# Fitting an antibody around a loop tyrosine

One tyrosine in a loop of the target touches both chains of our starting antibody at once. That target is a gamma-glutamylcyclotransferase AIG2-like domain-containing protein from Cytophagales, possibly just one domain of it. The binder is an Fv, made of heavy chain (HC) and light chain (LC) variable domains. Every structure and binding change here is computed rather than measured.

Target: MEYLFVYGTLLSTFPENPFRLFLEKNTQFVGEAFTYGKLFLVDYYPGLIPNNHHENHKVFGEIVNFNGSLDILAYLDEYEDFNSNDISNSLYIRELKECFLLENNKSFNCHTYIYNKNVDNLKFLTNGRFILR

Starting binder: VH: QVQLQESGPGLVKPSETLSLTCTVSGGLKSGQTWSWIRQPPGKGLEWIGYILVSGIAAYNPSLRSRVTISVDTSKNQFSLKLSSVTAADTAVYYCARAPWLYHGAVSGFDIWGQGTMVTVSS VL: DIQMTQSPSSLSASVGDRVTITCQASQDIYKHLNWYQQKPGKAPKLLIYDADKLQTGVPSRFSGSGSGTDFTFTISSLQPEDIATYYCQQSLRAPLTFGLGTKVDIK

Computed backbone of the complex, before any changes:
């Protein structure tokens, strides 16, 4: 059983996104969750950056689980522009990251897409939540 | 290099299913979207939906209950089925390619088929 | 759904005139706005993508600008072969939506 943490355009709040529909067919919802990190608005989509030493910022999202994970992750890697053979040019890097359910603070090691470019000129989303209207 | 061509019947009876095929010379590529777009005579363009080679598809909500788009990579084809047609479905139907999709955003349609007229009439 | 309001619906201009067409999105689409030209009996042709980028092989008299909700398409010097209908289209997310078109004629 593998876990995925989503915090951006794959959230359940974007039901018209066909990759969200793809997730709904191929995964099970575990719960609303957070992970430690900073959230920035890249463009119409957000990026998660690790906290610096001593920072306690949180990024909020959702955990889903799945079996037979390699095919699902390959589709998501394409969606996120993660190429394991060319990490330095990838827009996001997929890593395992500890994530916590809001309901009971239970933790899971979740596949998470970490933004892999400079954020110095991007808007910091201080509430750690991505909302696209 | 890449060329798209629509094929299928030009006349469909009301209540029946409209069925079209787009043949893609140069082949279907991953990471690209393969769309159907229609244009009623004298009117504007309406996006019907797209499909990826993976089978992941998006549809216009106005047509979702009646539309299916499918892909056959072995034949370099993708197809449209639109059920329960009426005179309002009379249009030129185009297939089109967008070379990029990212976080739900789609690139512009840089390659189009010539279009095929479908008339719904008894 | 994101609605696209295009204006004017038609215009007439002389050869050599500067032509401007506008397109307004019902919500922020960033720069995910494309412009197409369609001549009678033909498929649409992509001219401008991502609001302001010129498609390969398209003459430089065509240009686009804008971001957010307000976009402009310009023909700097109208030519006889530019008689066509022009469409804007948002591509930020499905359903992909077009403006109603602007018919451009020569006086």
């Amino acid at each position: 059983m593998e876990y995925l943490f989503v915090y951006g355009t794959l959230l359940s709040t974007f039901p018209e996104n066909p990759f969200r529909l793809f997730l709904e067919k191929n995964t099970q919802f575990v719960g609303e969750a957070f992970t430690y990190g900073k959230l920035f608005l890249v463009d119409y989509y957000p990026g998660l950056i690790p906290n610096n030493h001593h920072e306690n910022h949180k990024v909020f999202g959702e955990i889903v689980n799945f079996n037979g994970s390699l095919d699902i992750l390959a589709y998501l890697d394409e969606y996120e522009d993660f190429n394991s053979n060319d990490i330095s040019n990838s827009l996001y890097i997929r890593e395992l990251k500890e994530c916590f359910l809001l309901e009971n603070n239970k933790s899971f090691n979740c596949h998470t897409y970490i933004y892999n470019k400079n954020v110095d000129n991007l808007k910091f989303l201080t509430n750690g939540r991505f909302i696209l209207r | 290099q890449v060329q798209l061509q629509e094929s299928g019947p030009g006349l469909v009876k009301p209540s029946e299913t409209l069925s079209l095929t787009c043949t893609v010379s140069g082949g279907l590529k991953s990471g690209q979207t393969w769309s159907w777009i229609r244009q009623p005579p004298g009117k504007g363009l309406e996006w019907i939906g797209y499909i990826l080679v993976s089978g992941i598809a998006a549809y216009n909500p106005s047509l979702r209950s009646r539309v299916t788009i499918s892909v056959d990579t072995s034949k370099n084809q993708f197809s449209l089925k639109l059920s329960s047609v009426t005179a309002a479905d009379t249009a030129v139907y185009y297939c089109a390619r967008a070379p990029w999709l990212y976080h739900g955003a789609v690139s512009g349609f840089d390659i189009w088929g010539q279009g095929t007229m479908v008339t719904v009439s008894s | 759904d994101i609605q696209m309001t295009q204006s004017p619906s038609s215009l007439s201009a002389s050869v050599g005139d500067r032509v401007t067409i506008t397109c307004q999105a019902s919500q922020d689409i960033y720069k995910h706005l494309n412009w197409y030209q369609q001549k009678p009996g033909k498929a649409p042709k992509l001219l401008i993508y991502d609001a302001d980028k010129l498609q390969t092989g398209v003459p430089s008299r065509f240009s686009g600008s804008g971001s957010g909700t307000d976009f402009t398409f310009t023909i700097s010097s109208l030519q006889p072969e530019d008689i066509a209908t022009y469409y804007c289209q948002q591509s930020l997310r499905a359903p992909l939506t077009f403006g109603l078109g602007t018919k451009v004629d020569i006086k």

Numbering runs sequentially along each chain, and residues without an HC or LC label belong to the target. The tyrosine is Tyr44, surrounded by CDR-H3, CDR-L1 and CDR-L3. Meanwhile, CDR-H2 covers a helical patch of Pro18, Phe19, Phe22 and Tyr75. Each trial mutates the best design at that point, called the template.

## HC Tyr50 to Gly

Is this variant predicted to retain less affinity than the template?

Result: Yes, it retains less.

HC Tyr50, in CDR-H2, rests against Pro18, a common pairing of aromatic ring and proline. Glycine has no side chain to replace it. HC Trp100 picks up Phe19 and Tyr79, but apparently cannot compensate. The tyrosine stays.

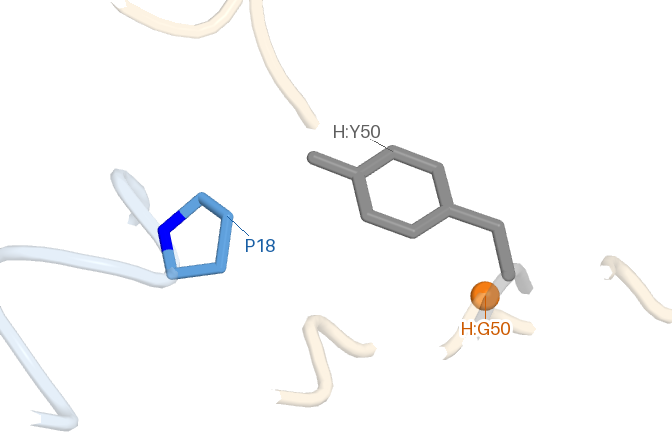
HC Tyr50 to Gly near Pro18, with the old side chain gray, the new one orange and target residues blue. These views use one predicted model apiece and draw its polar contacts as dashes; the text goes by what most predictions agree on, which may be fewer bonds.

## HC His103 to Asn, LC Tyr30 to Leu

How does this pair affect predicted recognition of the target?

Result: Recognition suffers badly.

HC His103, in CDR-H3, hydrogen-bonds to Thr9 and Glu80 and nestles among Tyr44, Tyr45 and Tyr79. LC Tyr30, in CDR-L1, lies against Asp43 and Tyr44. The variant cannot be placed reliably on the target. Losing two aromatic rings is a plausible cause, though either mutation could be responsible. Both are dropped.

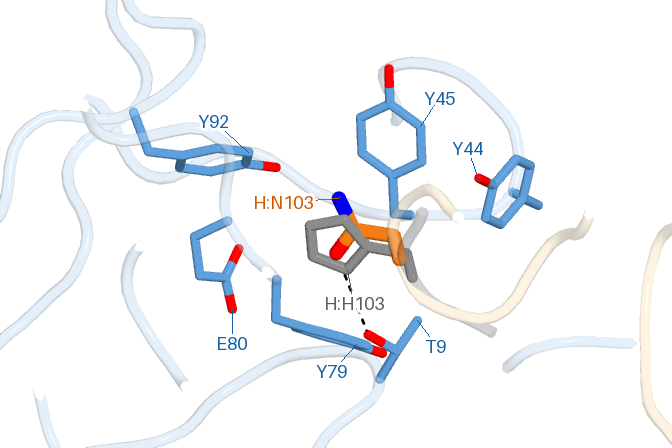
HC His103 to Asn, with Thr9, Tyr44, Tyr45, Tyr79 and Glu80.

## HC Ser54 to Asn

Tighter or looser binding in the model?

Result: Tighter.

This CDR-H2 position touches Tyr75 before and after, so the contacts do not explain the gain. Asparagine's longer reach and its amide may suit a helical surface that also carries Glu78. HC Asn54 joins the template.

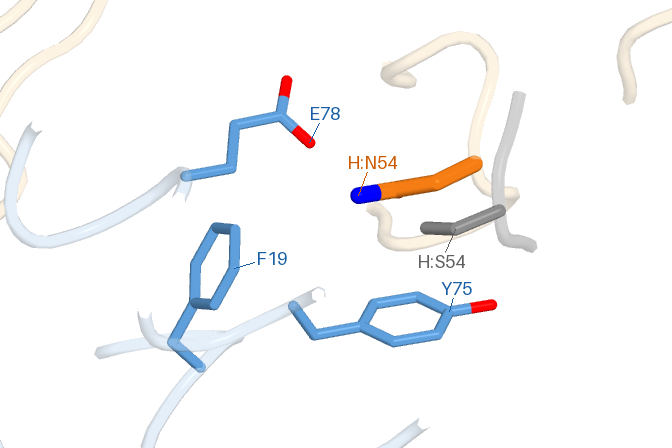
HC Ser54 to Asn, with Phe19, Tyr75 and Glu78.

## HC His103 to Trp

Is the predicted interaction likely to be reinforced?

Result: No, it is severely undermined.

Histidine hydrogen-bonds to Thr9 and Glu80 while fitting against Tyr45 and Tyr79. With tryptophan, no trustworthy binding arrangement emerges. This mutation acts alone, so aromatic character is evidently not enough: histidine's size and ring nitrogens probably matter. The template keeps it.

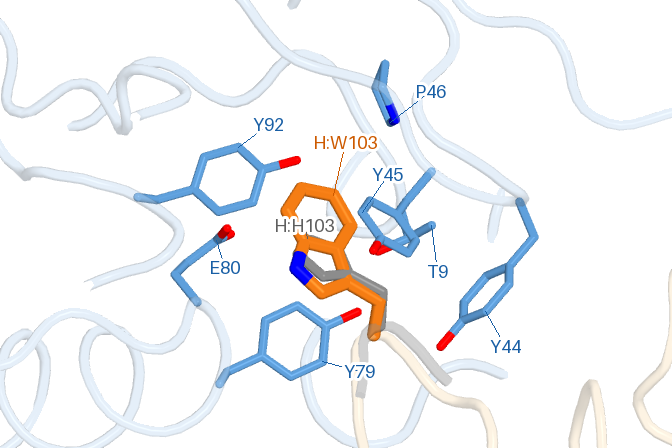
HC His103 to Trp, with Thr9, Tyr45, Tyr79 and Glu80.

## HC Gly104 to Asn, LC Leu96 to Phe

Do these mutations improve modelled complementarity?

Result: No, predicted binding worsens sharply.

HC Gly104, in CDR-H3, only grazes Tyr79. Asparagine adds a hydrogen bond to Asn17, but nearby HC Tyr102 loses its hold on Glu80. LC position 96, in CDR-L3, makes no lasting target contact with either residue, although a bulkier ring might disturb neighboring loops. The contacts leave so large a drop unexplained, and neither mutation is kept.

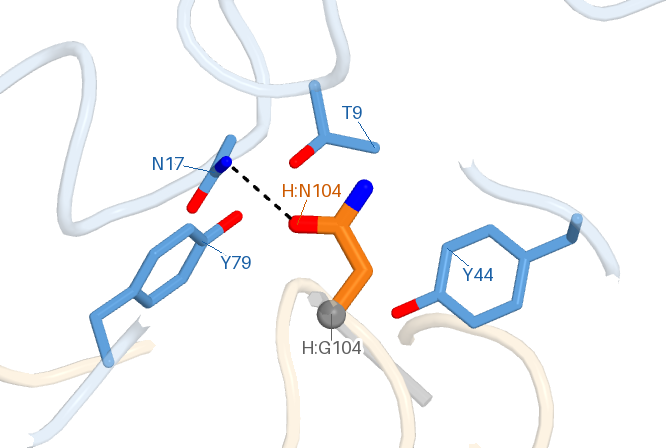
HC Gly104 to Asn, with Thr9, Asn17, Tyr44 and Tyr79.

## LC Leu92 to Ile

Is this variant expected to give up any affinity?

Result: No, it holds about the same.

Both side chains bring similar hydrophobic bulk from CDR-L3 to Tyr44. Elsewhere, HC His103 gains Tyr92 and HC Tyr102 releases Glu80, so that Glu80 contact looks dispensable. Leucine remains in the template.

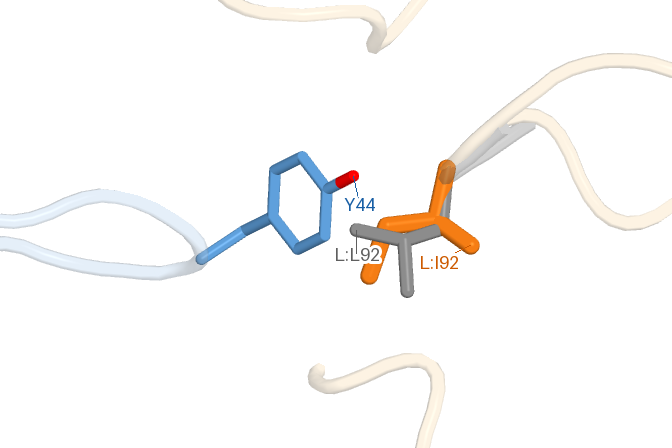
LC Leu92 to Ile beside Tyr44.

## HC Gly31 to Lys, LC Ala94 to Pro

What happens to predicted recognition with these two?

Result: Recognition improves.

HC Gly31, in CDR-H1, offers only a backbone hydrogen bond to Glu78. Lysine lies along Glu78, bonds to its backbone and forms a salt bridge with Asp81, a natural match for this acidic stretch. LC Pro94 brushes Glu16, as alanine did, plus Pro18, and may stiffen CDR-L3. Their contributions cannot be separated, and both enter the template.

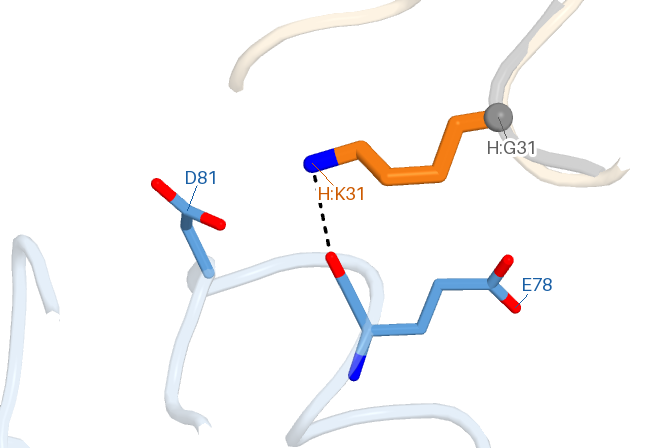
HC Gly31 to Lys, with Glu78 and Asp81.

## HC Gly104 to Ser, LC Asp28 to Glu

Does the model bind tighter or looser?

Result: Neither, really.

In this template, HC Gly104 makes a backbone hydrogen bond to Tyr79, whereas serine just skims Tyr44 and Tyr79. LC position 28, in CDR-L1, loses a faint touch on Arg133. New contacts from HC Trp100 to Phe19, Glu78 and Tyr79 may offset these losses. The template is unchanged.

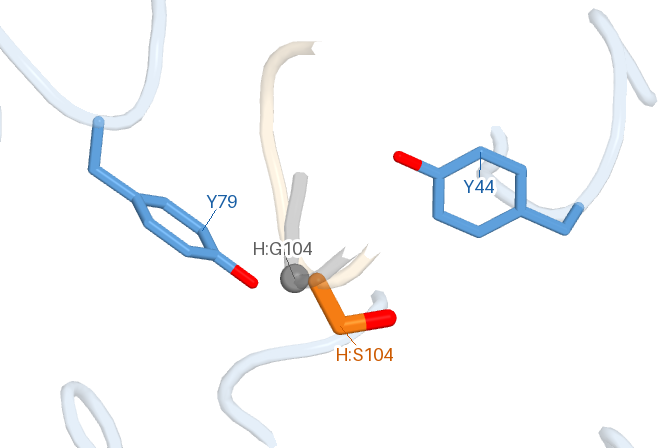
HC Gly104 to Ser, with Tyr44 and Tyr79.

## HC Ser30 to Glu, LC Leu92 to Gly

Is this pair likely to strengthen the modelled interaction?

Result: No, it likely weakens it.

HC Ser30, in CDR-H1, sits at the fringe of Glu78. Glutamate puts two negative charges close together, and HC Lys31 loses its Glu78 contacts. LC Gly92, meanwhile, gives up leucine's contact with Tyr44. Repulsion, lost packing or both could explain the decline, and the pair is discarded.

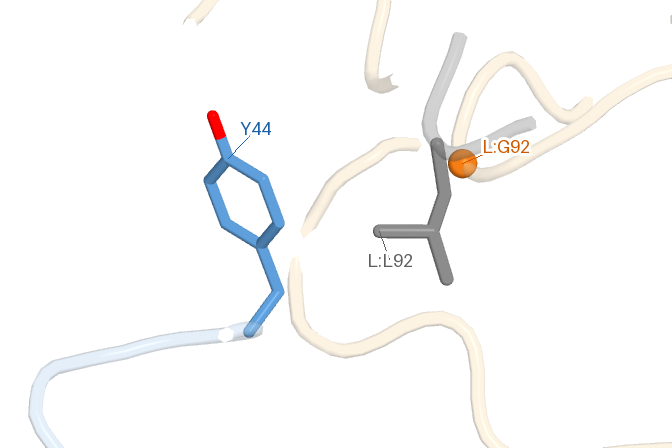
LC Leu92 to Gly beside Tyr44.

## HC Tyr50 to Val, HC His103 to Met

Does the predicted fit at the interface improve?

Result: No, it becomes far worse.

In the template, HC Tyr50 meets Pro18, and HC His103 sits against Tyr44, Tyr45, Glu80 and Tyr92. The variant yields no dependable complex. Valine is short and methionine lacks histidine's polar ring. Both positions also fared poorly when mutated alone, so either may contribute. Neither mutation goes forward.

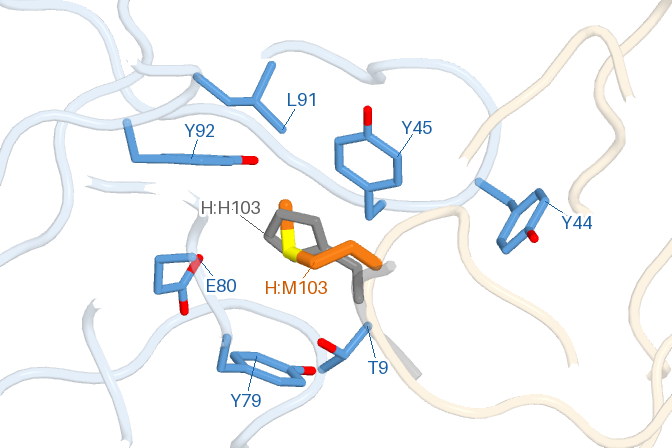
HC His103 to Met, with Tyr44, Tyr45, Glu80 and Tyr92.

## HC Asn54 to Leu, LC Tyr30 to Arg

Does this variant have lower predicted affinity than the template?

Result: Yes, it is lower.

HC Leu54 still touches Tyr75 and adds a backbone hydrogen bond, but lacks asparagine's amide. LC Arg30 forms a salt bridge with Asp43 while surrendering tyrosine's contacts with Tyr44 and Leu132. The new polar contacts apparently do not repay what the pair removes, so the template stands.

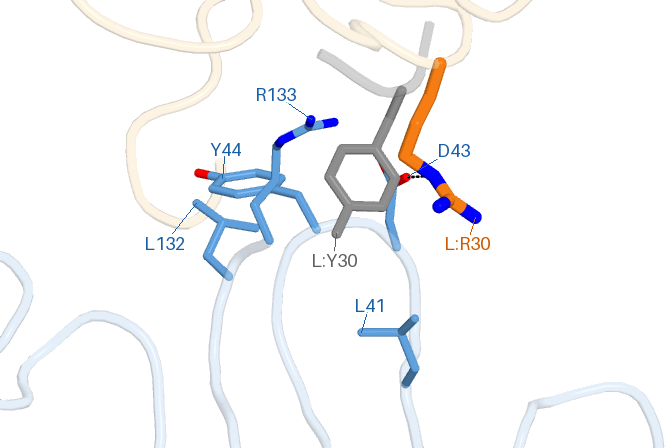
LC Tyr30 to Arg, with Asp43, Tyr44 and Leu132.

## HC Ser30 to Gly, LC Tyr30 to Arg

How well is the target recognized in this prediction?

Result: Less well than by the template.

HC Gly30 loses only a marginal contact with Glu78. LC Arg30 again pairs with Asp43 and misses Leu132, though this time it reaches Tyr44. Arginine is common to both weaker variants, which suggests, without isolating the effect, that a flat ring suits this spot better. Both mutations are set aside.

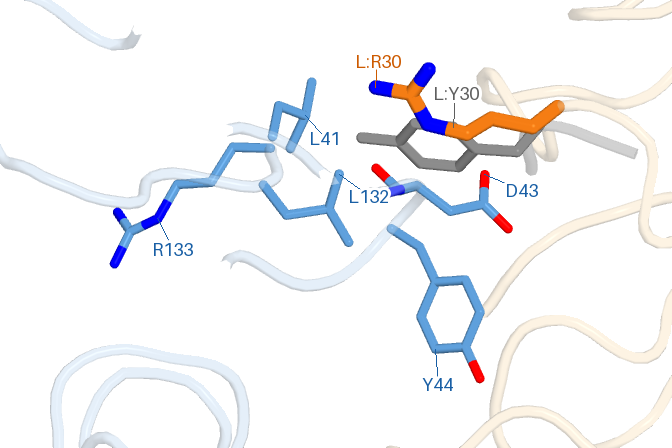
LC Tyr30 to Arg, with Asp43, Tyr44 and Leu132.

## HC Ala58 to Ser, HC Tyr102 to His

Should we expect tighter or looser binding?

Result: Tighter, by the prediction.

HC Ser58, in CDR-H2, meets Pro18 just as alanine did. HC His102 preserves tyrosine's backbone hydrogen bond to Tyr44 and its contacts with Tyr45 and Leu91, and adds Asp81. A smaller ring may sit more comfortably beside that acid. HC Trp100 also gains Phe19 and Tyr79, while HC Lys31 lets go of Glu78. The mutations share the credit, and both are carried forward.

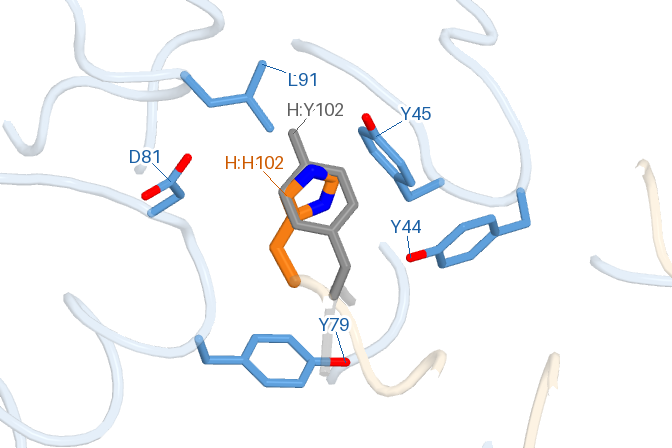
HC Tyr102 to His, with Tyr44, Tyr45, Asp81 and Leu91.

## HC Gly104 to Glu

Is the computed interaction likely to be reinforced?

Result: Yes, likely reinforced.

Where glycine hardly reaches Tyr79, glutamate lies against Asn17 and forms a salt bridge with Arg133. The backbones of HC Glu104 and HC Ala105 now bond to Tyr44. The gain comes despite HC His102 losing its own Tyr44 bond, HC Tyr50 leaving Pro18 and LC Arg93 approaching the like-charged Arg133. Glutamate's charge and reach, which asparagine and serine lack, probably make the difference. It joins the template.

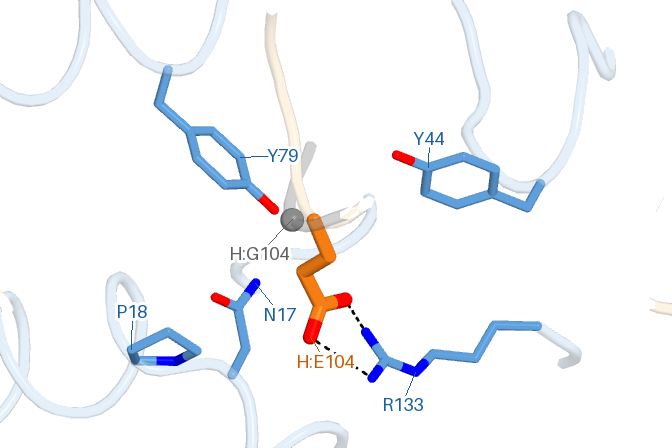
HC Gly104 to Glu, with Asn17, Tyr44, Tyr79 and Arg133.

## What this target wants

The best design carries HC Lys31, Asn54, Ser58, His102 and Glu104, plus LC Pro94. It has a confidently modelled interface and is predicted to bind far better than the starting antibody.

Final binder: VH: QVQLQESGPGLVKPSETLSLTCTVSGGLKSKQTWSWIRQPPGKGLEWIGYILVNGIASYNPSLRSRVTISVDTSKNQFSLKLSSVTAADTAVYYCARAPWLHHEAVSGFDIWGQGTMVTVSS VL: DIQMTQSPSSLSASVGDRVTITCQASQDIYKHLNWYQQKPGKAPKLLIYDADKLQTGVPSRFSGSGSGTDFTFTISSLQPEDIATYYCQQSLRPPLTFGLGTKVDIK

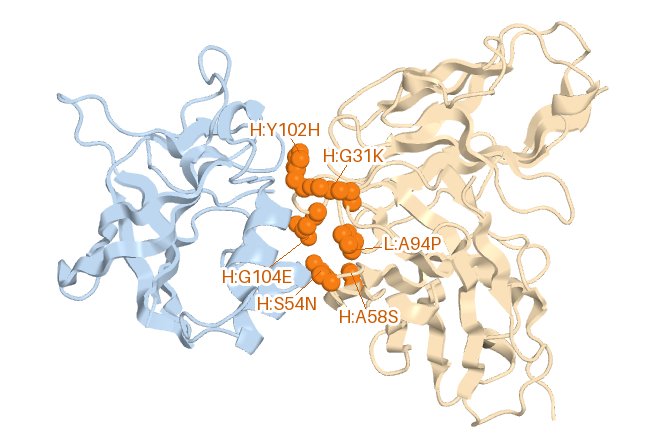
The final complex, with the target pale blue, the binder pale orange and mutated side chains as orange spheres.

The predictions favor histidine at HC 103, tucked among the target's tyrosines and hydrogen-bonded to Glu80. Every variant replacing it loses a credible binding arrangement. Around Tyr44, they favor rings at LC Tyr30 and LC His32, with leucine or isoleucine at LC 92. HC His102 covers Tyr45 and Leu91.

On the helical patch, hydrophobic HC Leu52, Ile56 and Trp100 converge on Phe19, although none was varied. Polar HC Asn54 hydrogen-bonds to Tyr75 and Glu78. Opposite charges complete the interface: HC Lys31 with Asp81, HC Arg64 with Glu16 and HC Glu104 with Arg133.

The predictions argue against shrinking HC Tyr50 and, less conclusively because those mutations came in pairs, against an acid beside Glu78, glycine at LC 92 or arginine at LC 30. A new salt bridge appears most useful when it does not cost an aromatic side chain.